The target is a linear amide C-N hydrolase from Staphylococcus.

Target sequence: MCTSFTFTSQYDTTYLARTMDFAFELKAFPKVIPRNYQWETTYGKTFTFDYGFVGSAMKIDDVMFADGINEKGLSIAILNNNDFATYKPAPASHHINLGPESFIMWLLGTNASISHLKETIGNVRLIDEQNPVLGKTPAFHFIVTDQTGQSIVLVPNGGKLMLKDNPV

Starting minibinder sequence: GRDFYLTLYANNGRMFTFRFEEPPAEFSESSSEEEKLRAIARMLAEYAKDDPELRPLGEKMLAARSAEEIERNLIDFLRVFADKRR

Structure prediction before any mutation:
């Protein structure tokens, strides 16, 4: 069971707090991705990351981030509640095609804020990839915060990320 | 063994991770912000109980009477924790 929420201190610091519970003997470890990191998606699109970030990573087959924060104060955590999330079965042209497990890499490496994300997220298409440990891609939701103190929840619906009201 | 993690991200780019054996029952989505902060305080005080530098800070968080006081003591705790990891 994963839980997440945000709070803003009286010193104008916004925190993203999350709990993560392992169902298997997987262990989370801190991982740093540097600025200007060269990244290639499963579907062959390449990125040079504008921002470095740190997060909690796990090795399930490849390395996957479960949460993280970039150098612009943008942060994200995966919520896996077995709730509603749907993906597309295949990539499509003119989209940023990602497995849901790769969304954190793209978000933190290429976006500075929720305002920036709102300009870019419409091109993202989440693809139903087989997870070698679990078989089916889990139903991921994402909580995102930025340096302004805003927060949103992103819900995959047919591979598109729908923005929901801040649960605060 | 089962691992349970609390991770805090400060929007200045800092990450704080604490490992536990059992999840606290009161840390849930339905809890108020103050209830969640008190749950964090209990988790960190338990984490710190055997560390002579952190234990008094954990006890101070538990004694806090308001969310504002918890937040202030949490920041002090995190500063000492970060210094120990240098």
């Amino acid at each position: 069971m994963c839980t997440s929420f945000t709070f803003t201190s009286q010193y104008d610091t916004t925190y993203l707090a999350r709990t993560m519970d392992f169902a298997f003997e997987l262990k989370a470890f801190p991982k740093v991705i540097p600025r200007n990191y060269q990244w290639e998606t499963t579907y062959g699109k390449t990125f040079t990351f504008d921002y470095g970030f740190v997060g909690s990573a796990m090795k399930i087959d490849d390395v996957m981030f479960a949460d993280g924060i970039n150098e612009k104060g943008l942060s994200i955590a995966i919520l896996n509640n077995n709730d509603f999330a749907t993906y597309k079965p295949a990539p499509a042209s003119h989209h940023i095609n990602l497995g849901p497990e790769s969304f954190i890499m793209w978000l933190l490496g290429t976006n500075a804020s929720i305002s920036h994300l709102k300009e870019t997220i419409g091109n993202v298409r989440l693809i139903d990839e087989q997870n070698p440990v679990l078989g089916k891609t889990p139903a991921f939701h994402f909580i995102v915060t930025d340096q302004t103190g805003q927060s949103i929840v992103l819900v995959p619906n047919g591979g598109k990320l729908m923005l929901k009201d801040n649960p605060v | 063994g089962r691992d349970f993690y609390l991770t805090l991200y400060a929007n200045n780019g800092r990450m704080f991770t604490f490992r536990f054996e059992e999840p606290p029952a009161e840390f849930s989505e339905s809890s108020s912000e103050e209830e969640k902060l008190r749950a964090i305080a209990r988790m960190l005080a338990e984490y710190a109980k055997d560390d002579p530098e952190l234990r008094p800070l954990g006890e101070k968080m538990l004694a806090a009477r308001s969310a504002e006081e918890i937040e202030r003591n949490l920041i002090d705790f995190l500063r000492v924790f970060a210094d120990k990891r240098r």

All structures and binding effects here are model predictions, and experiments might show something different.

## Candidate 1: M15K

Following M15K, the binder is predicted to bind the target more weakly. Its original Met15, on the second strand, lies against target Val54, Gly55 and Ser56. The lysine version cannot be placed reliably, but a charge probably suits this small, uncharged patch poorly. The starting design remains the baseline.

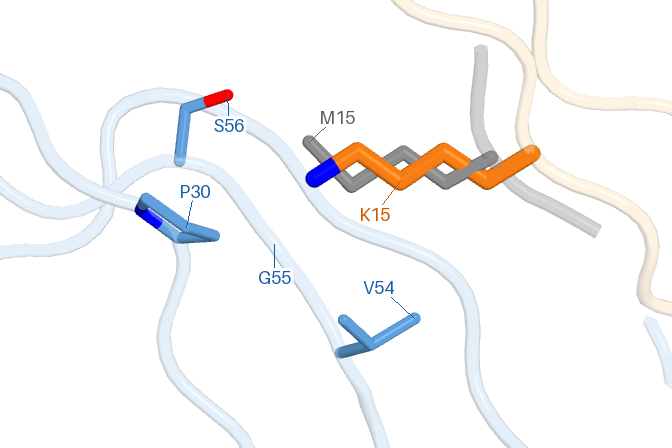
M15K near target Pro30, Val54, Gly55 and Ser56, with the old side chain gray, the new one orange and target residues blue. Dashes in these pictures mark polar contacts in a single prediction; the text goes by what most predictions agree on, which may be fewer bonds.

## Candidate 2: L78G

Against the target, L78G makes for a worse binder in the model. Leu78, in the binder's third helix, only grazes target Tyr15, and the variant's position is uncertain. So slight a contact hardly explains the loss; glycine may instead loosen the helix or leave a cavity. Leu78 stays.

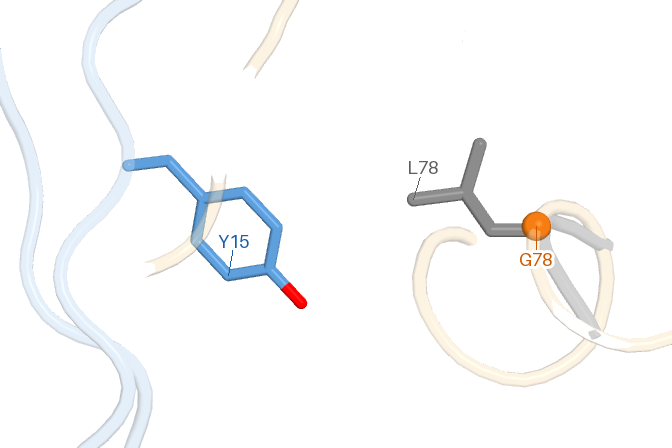
L78G beside target Tyr15, with the variant laid onto the earlier design's pose.

## Candidate 3: M15F

If you make M15F, predicted binding stays about the same. The phenylalanine keeps methionine's contact with target Val54 but gives up Gly55 and Ser56. Elsewhere, binder Met43 reaches target Thr19, while binder Glu71 leaves target Ser9. A nonpolar ring seems acceptable where lysine is not, but it offers no advantage and the baseline stands.

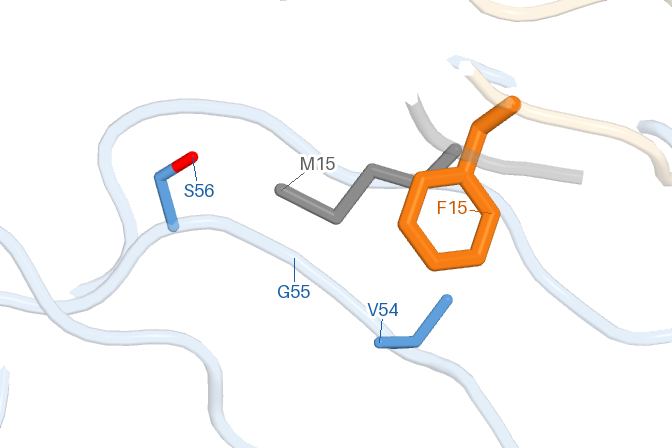
M15F with target Val54, Gly55 and Ser56.

## Candidate 4: L6E

Following L6E, the binder is expected to hold the target more weakly. Leu6 has little contact with target Arg18 and Thr19, but it belongs to the binder's first strand, which pairs with the target through backbone hydrogen bonds. No dependable pose emerges with glutamate. The charge may disturb the hydrophobic packing that supports this strand, and the substitution is dropped.

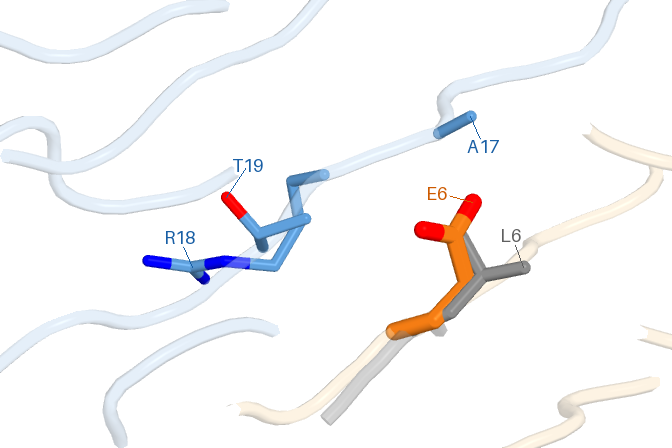
L6E alongside target Ala17, Arg18 and Thr19.

## Candidate 5: I75V

Against the target, I75V makes for a better predicted binder. In the binder's third helix, valine rests against target Tyr11 just as isoleucine does. The new contacts are on the first strand, where binder Tyr5 and Tyr9 hydrogen-bond to the backbone of target Ala28 and Gly68, respectively. The smaller side chain may let the binder settle differently, though the local contact does not explain the gain. This candidate becomes the baseline.

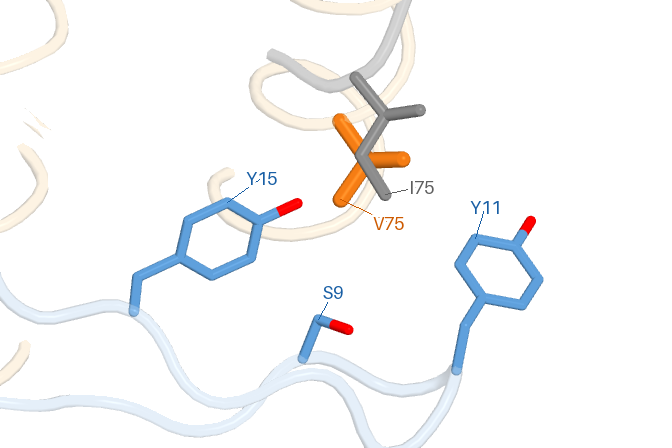
I75V near target Ser9, Tyr11 and Tyr15.

## Candidate 6: L8E and M15L

If you make L8E and M15L together, predicted binding drops sharply. In the baseline, binder Leu8 covers target Ala17 and binder Met15 spans target Val54 to Ser56; the variant has no trustworthy placement. Burying glutamate against alanine is a plausible cost, but the branched leucine could also fit badly, and the effects cannot be separated. Neither substitution is kept.

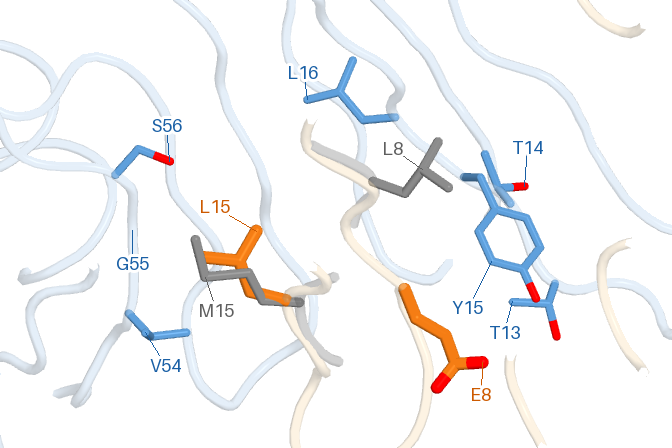
L8E and M15L with target Thr13 to Leu16 and Val54 to Ser56, the variant laid onto the earlier design's pose.

## Candidate 7: L8I and L37G

Following L8I and L37G, the binder is predicted to bind more weakly. The original Leu8 meets target Ala17, while Leu37, in the binder's first helix, meets target Phe7. How the variant sits is unclear. Isoleucine preserves nonpolar bulk, whereas glycine removes it and tends to destabilize helices, so L37G is the likelier culprit, though this pair alone cannot show it. The baseline is unchanged.

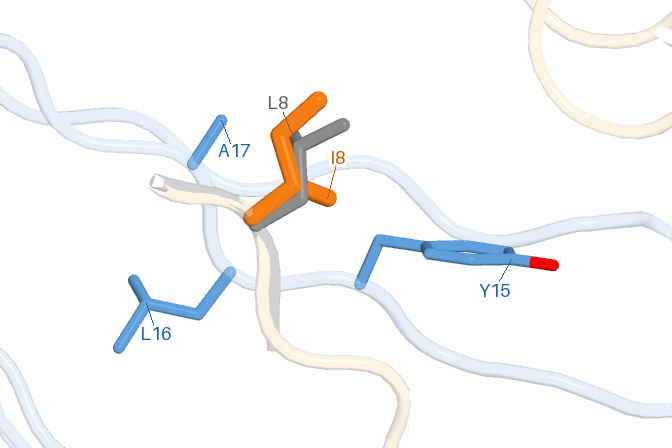
L8I beside target Tyr15, Leu16 and Ala17.

## Candidate 8: T7N

Against the target, T7N makes for a better binder in the prediction. Binder Thr7, on the first strand, touches target Arg18 and pairs with its backbone. Asparagine keeps the pairing and adds hydrogen bonds to target Ser56 and Asp67. Its amide reaches farther than threonine's hydroxyl and can both donate and accept, which probably suits these polar partners.

Nearby contacts shift too. Binder Asp3 loses its salt bridge to target Lys27 and takes over from binder Tyr5 in bonding to the backbone of target Ala28. T7N joins the baseline.

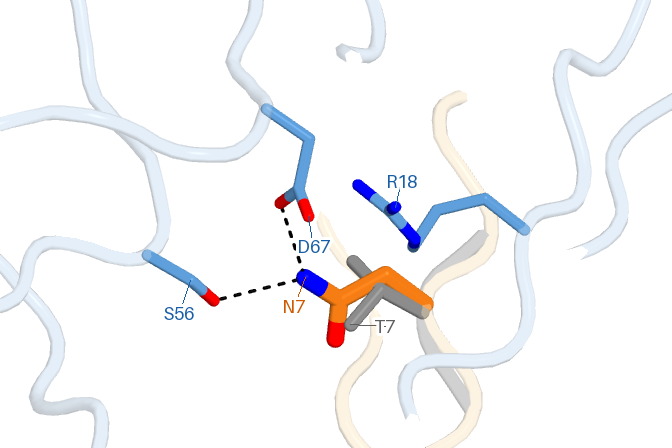
T7N with target Arg18, Ser56 and Asp67.

## Candidate 9: D3E and Y9V

If you make D3E and Y9V, computed binding goes down. Both lie on the binder's first strand. Tyr9 hydrogen-bonds to target Asp67 and Gly68 and also touches Ile69 and Ser75. Valine keeps the backbone pairing with target Leu16, but its short, nonpolar side chain reaches only Val54 and Ile69. Binder Glu3 trades aspartate's contacts with target Lys27 and Ala28 for a backbone bond to Phe22.

Losing tyrosine's polar network is a reasonable explanation, although D3E may share the cost. Both are discarded.

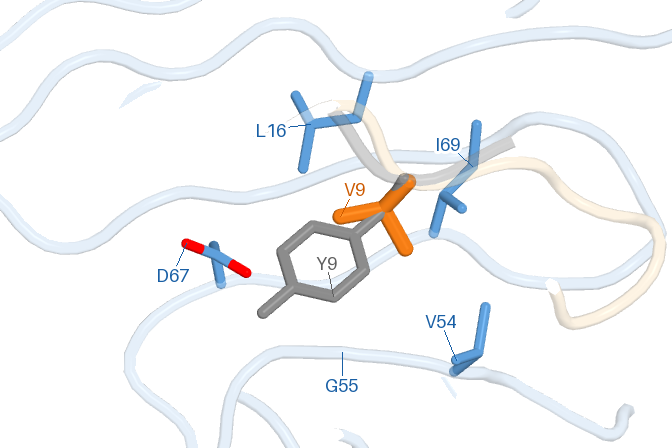
Y9V with target Leu16, Val54, Gly55, Asp67 and Ile69, the old binder laid onto the new pose.

## Candidate 10: L8I

Following L8I alone, the binder is predicted to bind more strongly. Leucine touches target Ala17, while isoleucine touches both Ala17 and Tyr15. Isoleucine branches close to the backbone, a shape that favors strands and may fill this space better. Binder Asp3 also recovers its salt bridge with target Lys27.

L8I enters the baseline. The result points to L37G as the trouble in candidate 7, with the caveat that T7N is now present too.

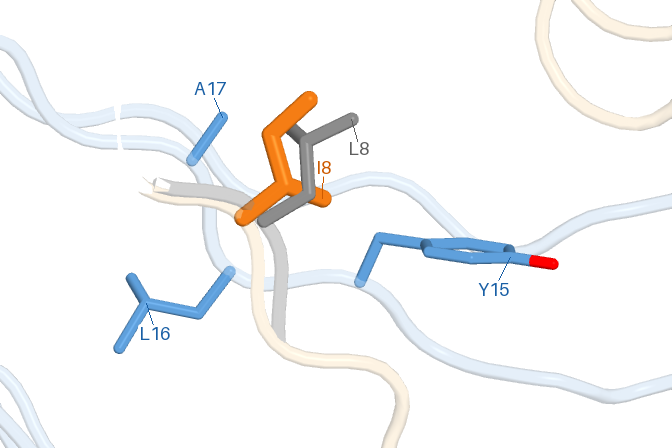
L8I against target Tyr15, Leu16 and Ala17.

## Candidate 11: K36H

Against the target, K36H makes for a better modelled binder. Both lysine and histidine contact target Phe5 from the binder's first helix, but a compact, mostly neutral ring may suit that aromatic neighbor better than a flexible, charged chain. In the binder's adjoining loop, Pro24, Glu26 and Phe27 gain contacts with target Thr19, Thr3 and Ala17, respectively, while the third helix loses some with target Phe7 and Tyr15. The benefit may therefore be partly indirect. His36 is carried forward.

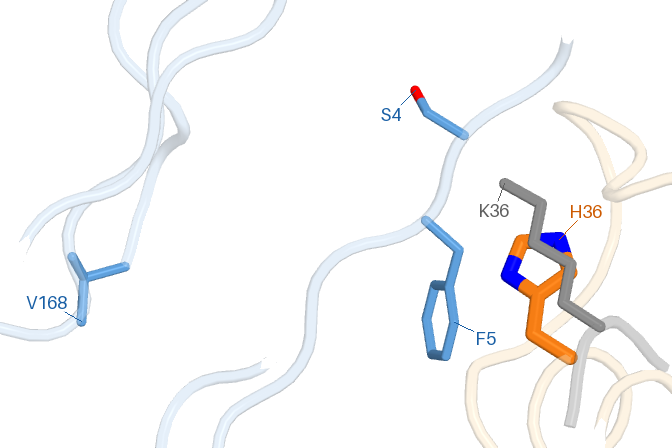
K36H near target Ser4, Phe5 and Val168.

## Candidate 12: E71D

If you make E71D, predicted binding stays roughly put. From the binder's third helix, glutamate touches target Ser9 and hydrogen-bonds to Gln10. The shorter aspartate keeps the bond to the Gln10 backbone but switches the other to Ser9, and binder Leu78 regains target Tyr15. Exchanging one polar partner for another seems an even trade, so the baseline keeps Glu71.

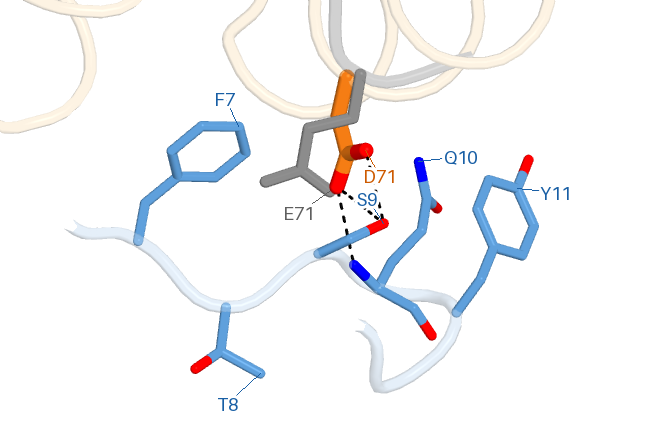
E71D beside target Phe7, Thr8, Ser9, Gln10 and Tyr11.

## Candidate 13: M15W and H36L

Following M15W and H36L, the binder is expected to bind far more weakly. Tryptophan retains only target Val54 from methionine's patch. Leucine keeps histidine's contact with target Phe5 and adds Thr3, but binder Pro24 and Glu26 lose their contacts, and binder Phe27 loses its backbone bond to target Thr3.

Phenylalanine at position 15 gives up the same patch contacts without penalty, so their loss seems insufficient as an explanation. Tryptophan's greater bulk, the removal of histidine, or both could be responsible. The baseline keeps Met15 and His36.

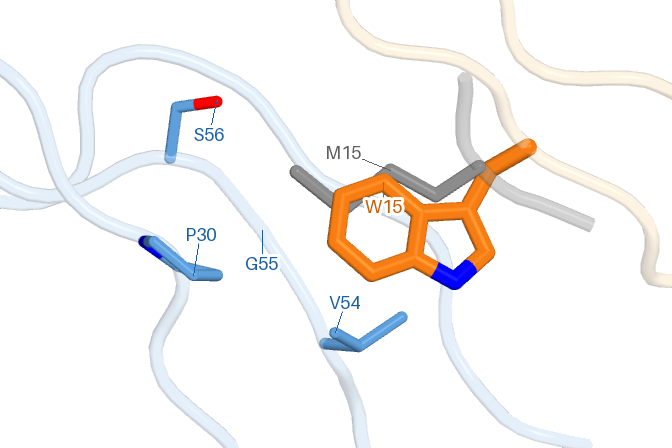
M15W with target Pro30, Val54, Gly55 and Ser56.

## Candidate 14: A25L and E26Y

Against the target, A25L with E26Y makes for an essentially unchanged binder in the model. In this binder loop, leucine, like alanine, only brushes target Thr19. Tyrosine keeps glutamate's contact with target Thr3, adds Met1, and replaces a like-charge approach to target Asp21 with a hydrogen bond. The chemistry looks favorable, and the contacts do not explain why no gain follows. Neither substitution is adopted.

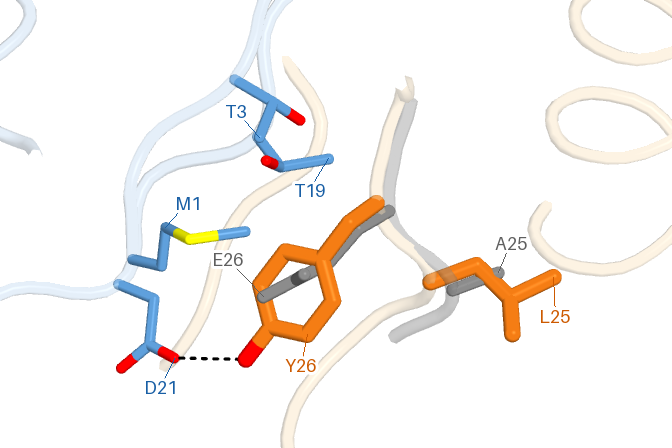
A25L and E26Y near target Met1, Thr3, Thr19 and Asp21.

## Candidate 15: T17F

If you make T17F, predicted binding falls. On the binder's second strand, both threonine and phenylalanine make only marginal contact with target Ser56. With the ring present, however, neighboring Met15 loses target Gly55 and Ser56, and binder Pro24 loses target Thr19, despite some gains elsewhere. The extra bulk may disturb its surroundings without finding a partner of its own. Thr17 stays.

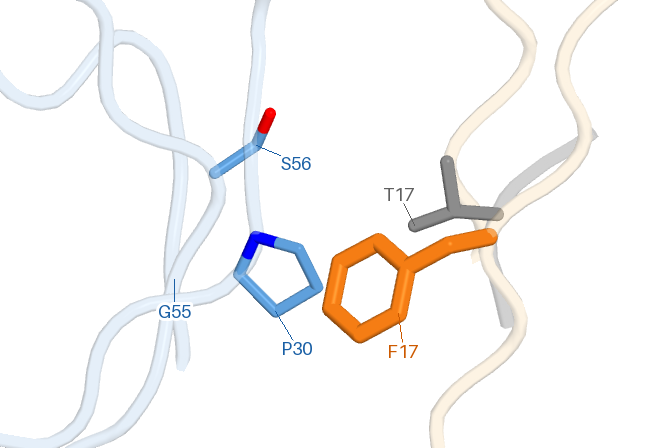
T17F near target Pro30, Gly55 and Ser56.

## Candidate 16: E71D and L74F

Following E71D and L74F, the binder is predicted to bind more strongly. Aspartate again hydrogen-bonds to target Ser9 and the Gln10 backbone. Along the same helix, binder Leu74 scarcely reaches target Phe7 in the baseline, whereas phenylalanine nestles against both Phe7 and Tyr15. Binder Tyr9 and Leu78 also pick up target Ser75 and Tyr15, respectively.

Since E71D alone is neutral on this same baseline, L74F probably supplies the gain by filling space beside the aromatic rings, though the substitutions may cooperate. Both enter the baseline.

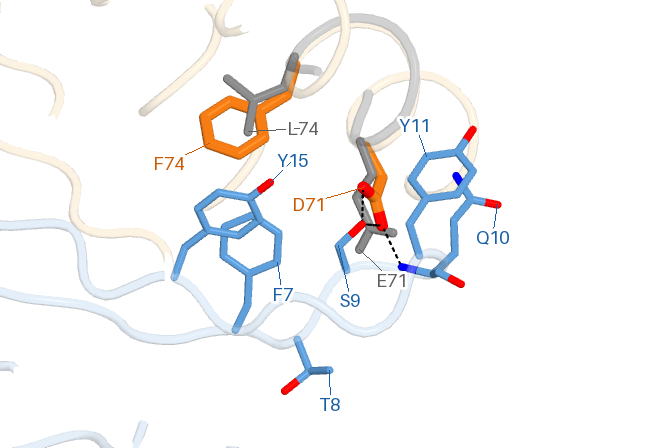
E71D and L74F with target Phe7 to Tyr11 and Tyr15.

## Candidate 17: S28G and E68D

Against the target, S28G with E68D leaves the binder about as good as before in the prediction. Binder loop position 28 has no lasting target contact as either serine or glycine. Position 68, in the third helix, bonds to target Gln10 through its backbone, so shortening the side chain plausibly matters little. Binder Arg2 merely trades target Ala23 for Glu25, and the baseline stands.

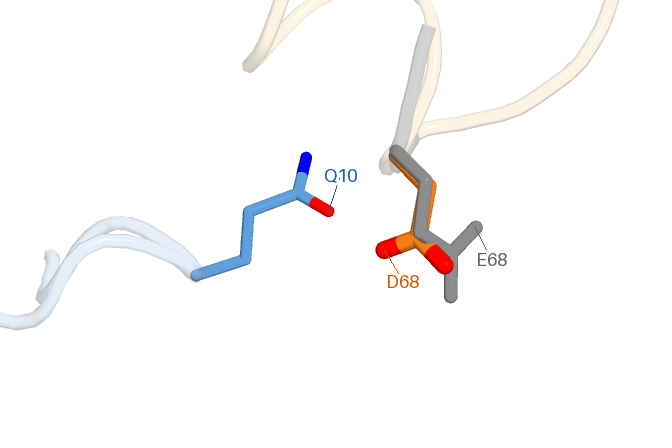
E68D beside target Gln10.

## What the target favors

The best design is candidate 16, which carries T7N, L8I, K36H, E71D, L74F and I75V. It is predicted to bind far better than the starting design, with a confidently modelled interface.

Final sequence: GRDFYLNIYANNGRMFTFRFEEPPAEFSESSSEEEHLRAIARMLAEYAKDDPELRPLGEKMLAARSAEEIDRNFVDFLRVFADKRR

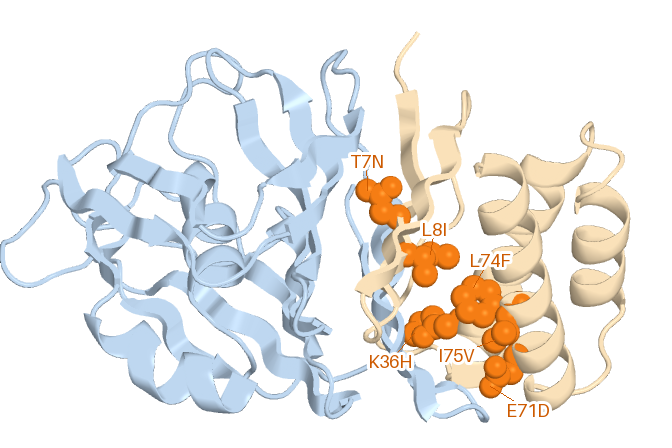
The final complex, with the target pale blue, the binder pale orange and side chains that differ from the start as orange spheres.

The predictions favor a binder strand whose positions 5, 7, 9 and 11 pair with the backbone of target Met20, Arg18, Leu16 and Thr14. Along it, binder Asn7 and Tyr9 supply hydrogen bonds to target Asp67, while the branched, nonpolar Ile8 covers target Tyr15 and Ala17. Just before the strand, binder Arg2 forms a salt bridge with target Asp21.

Around this strand, the models favor rings and nonpolar side chains. Binder Phe27, His36, Leu37 and Ile40 gather around target Phe5, binder Phe74 meets target Phe7 and Tyr15, and the small Val75 suits target Tyr11. Methionine or phenylalanine serves at binder position 15 beside target Val54, and either acidic residue serves at position 71 beside target Ser9 and Gln10.

The predictions argue against lysine at binder position 15, glutamate at 6, glycine at 78 and a bulky ring at 17. Less certainly, because they appear only in pairs, they also disfavor glutamate at 8, valine at 9, tryptophan at 15, leucine at 36 and glycine at 37.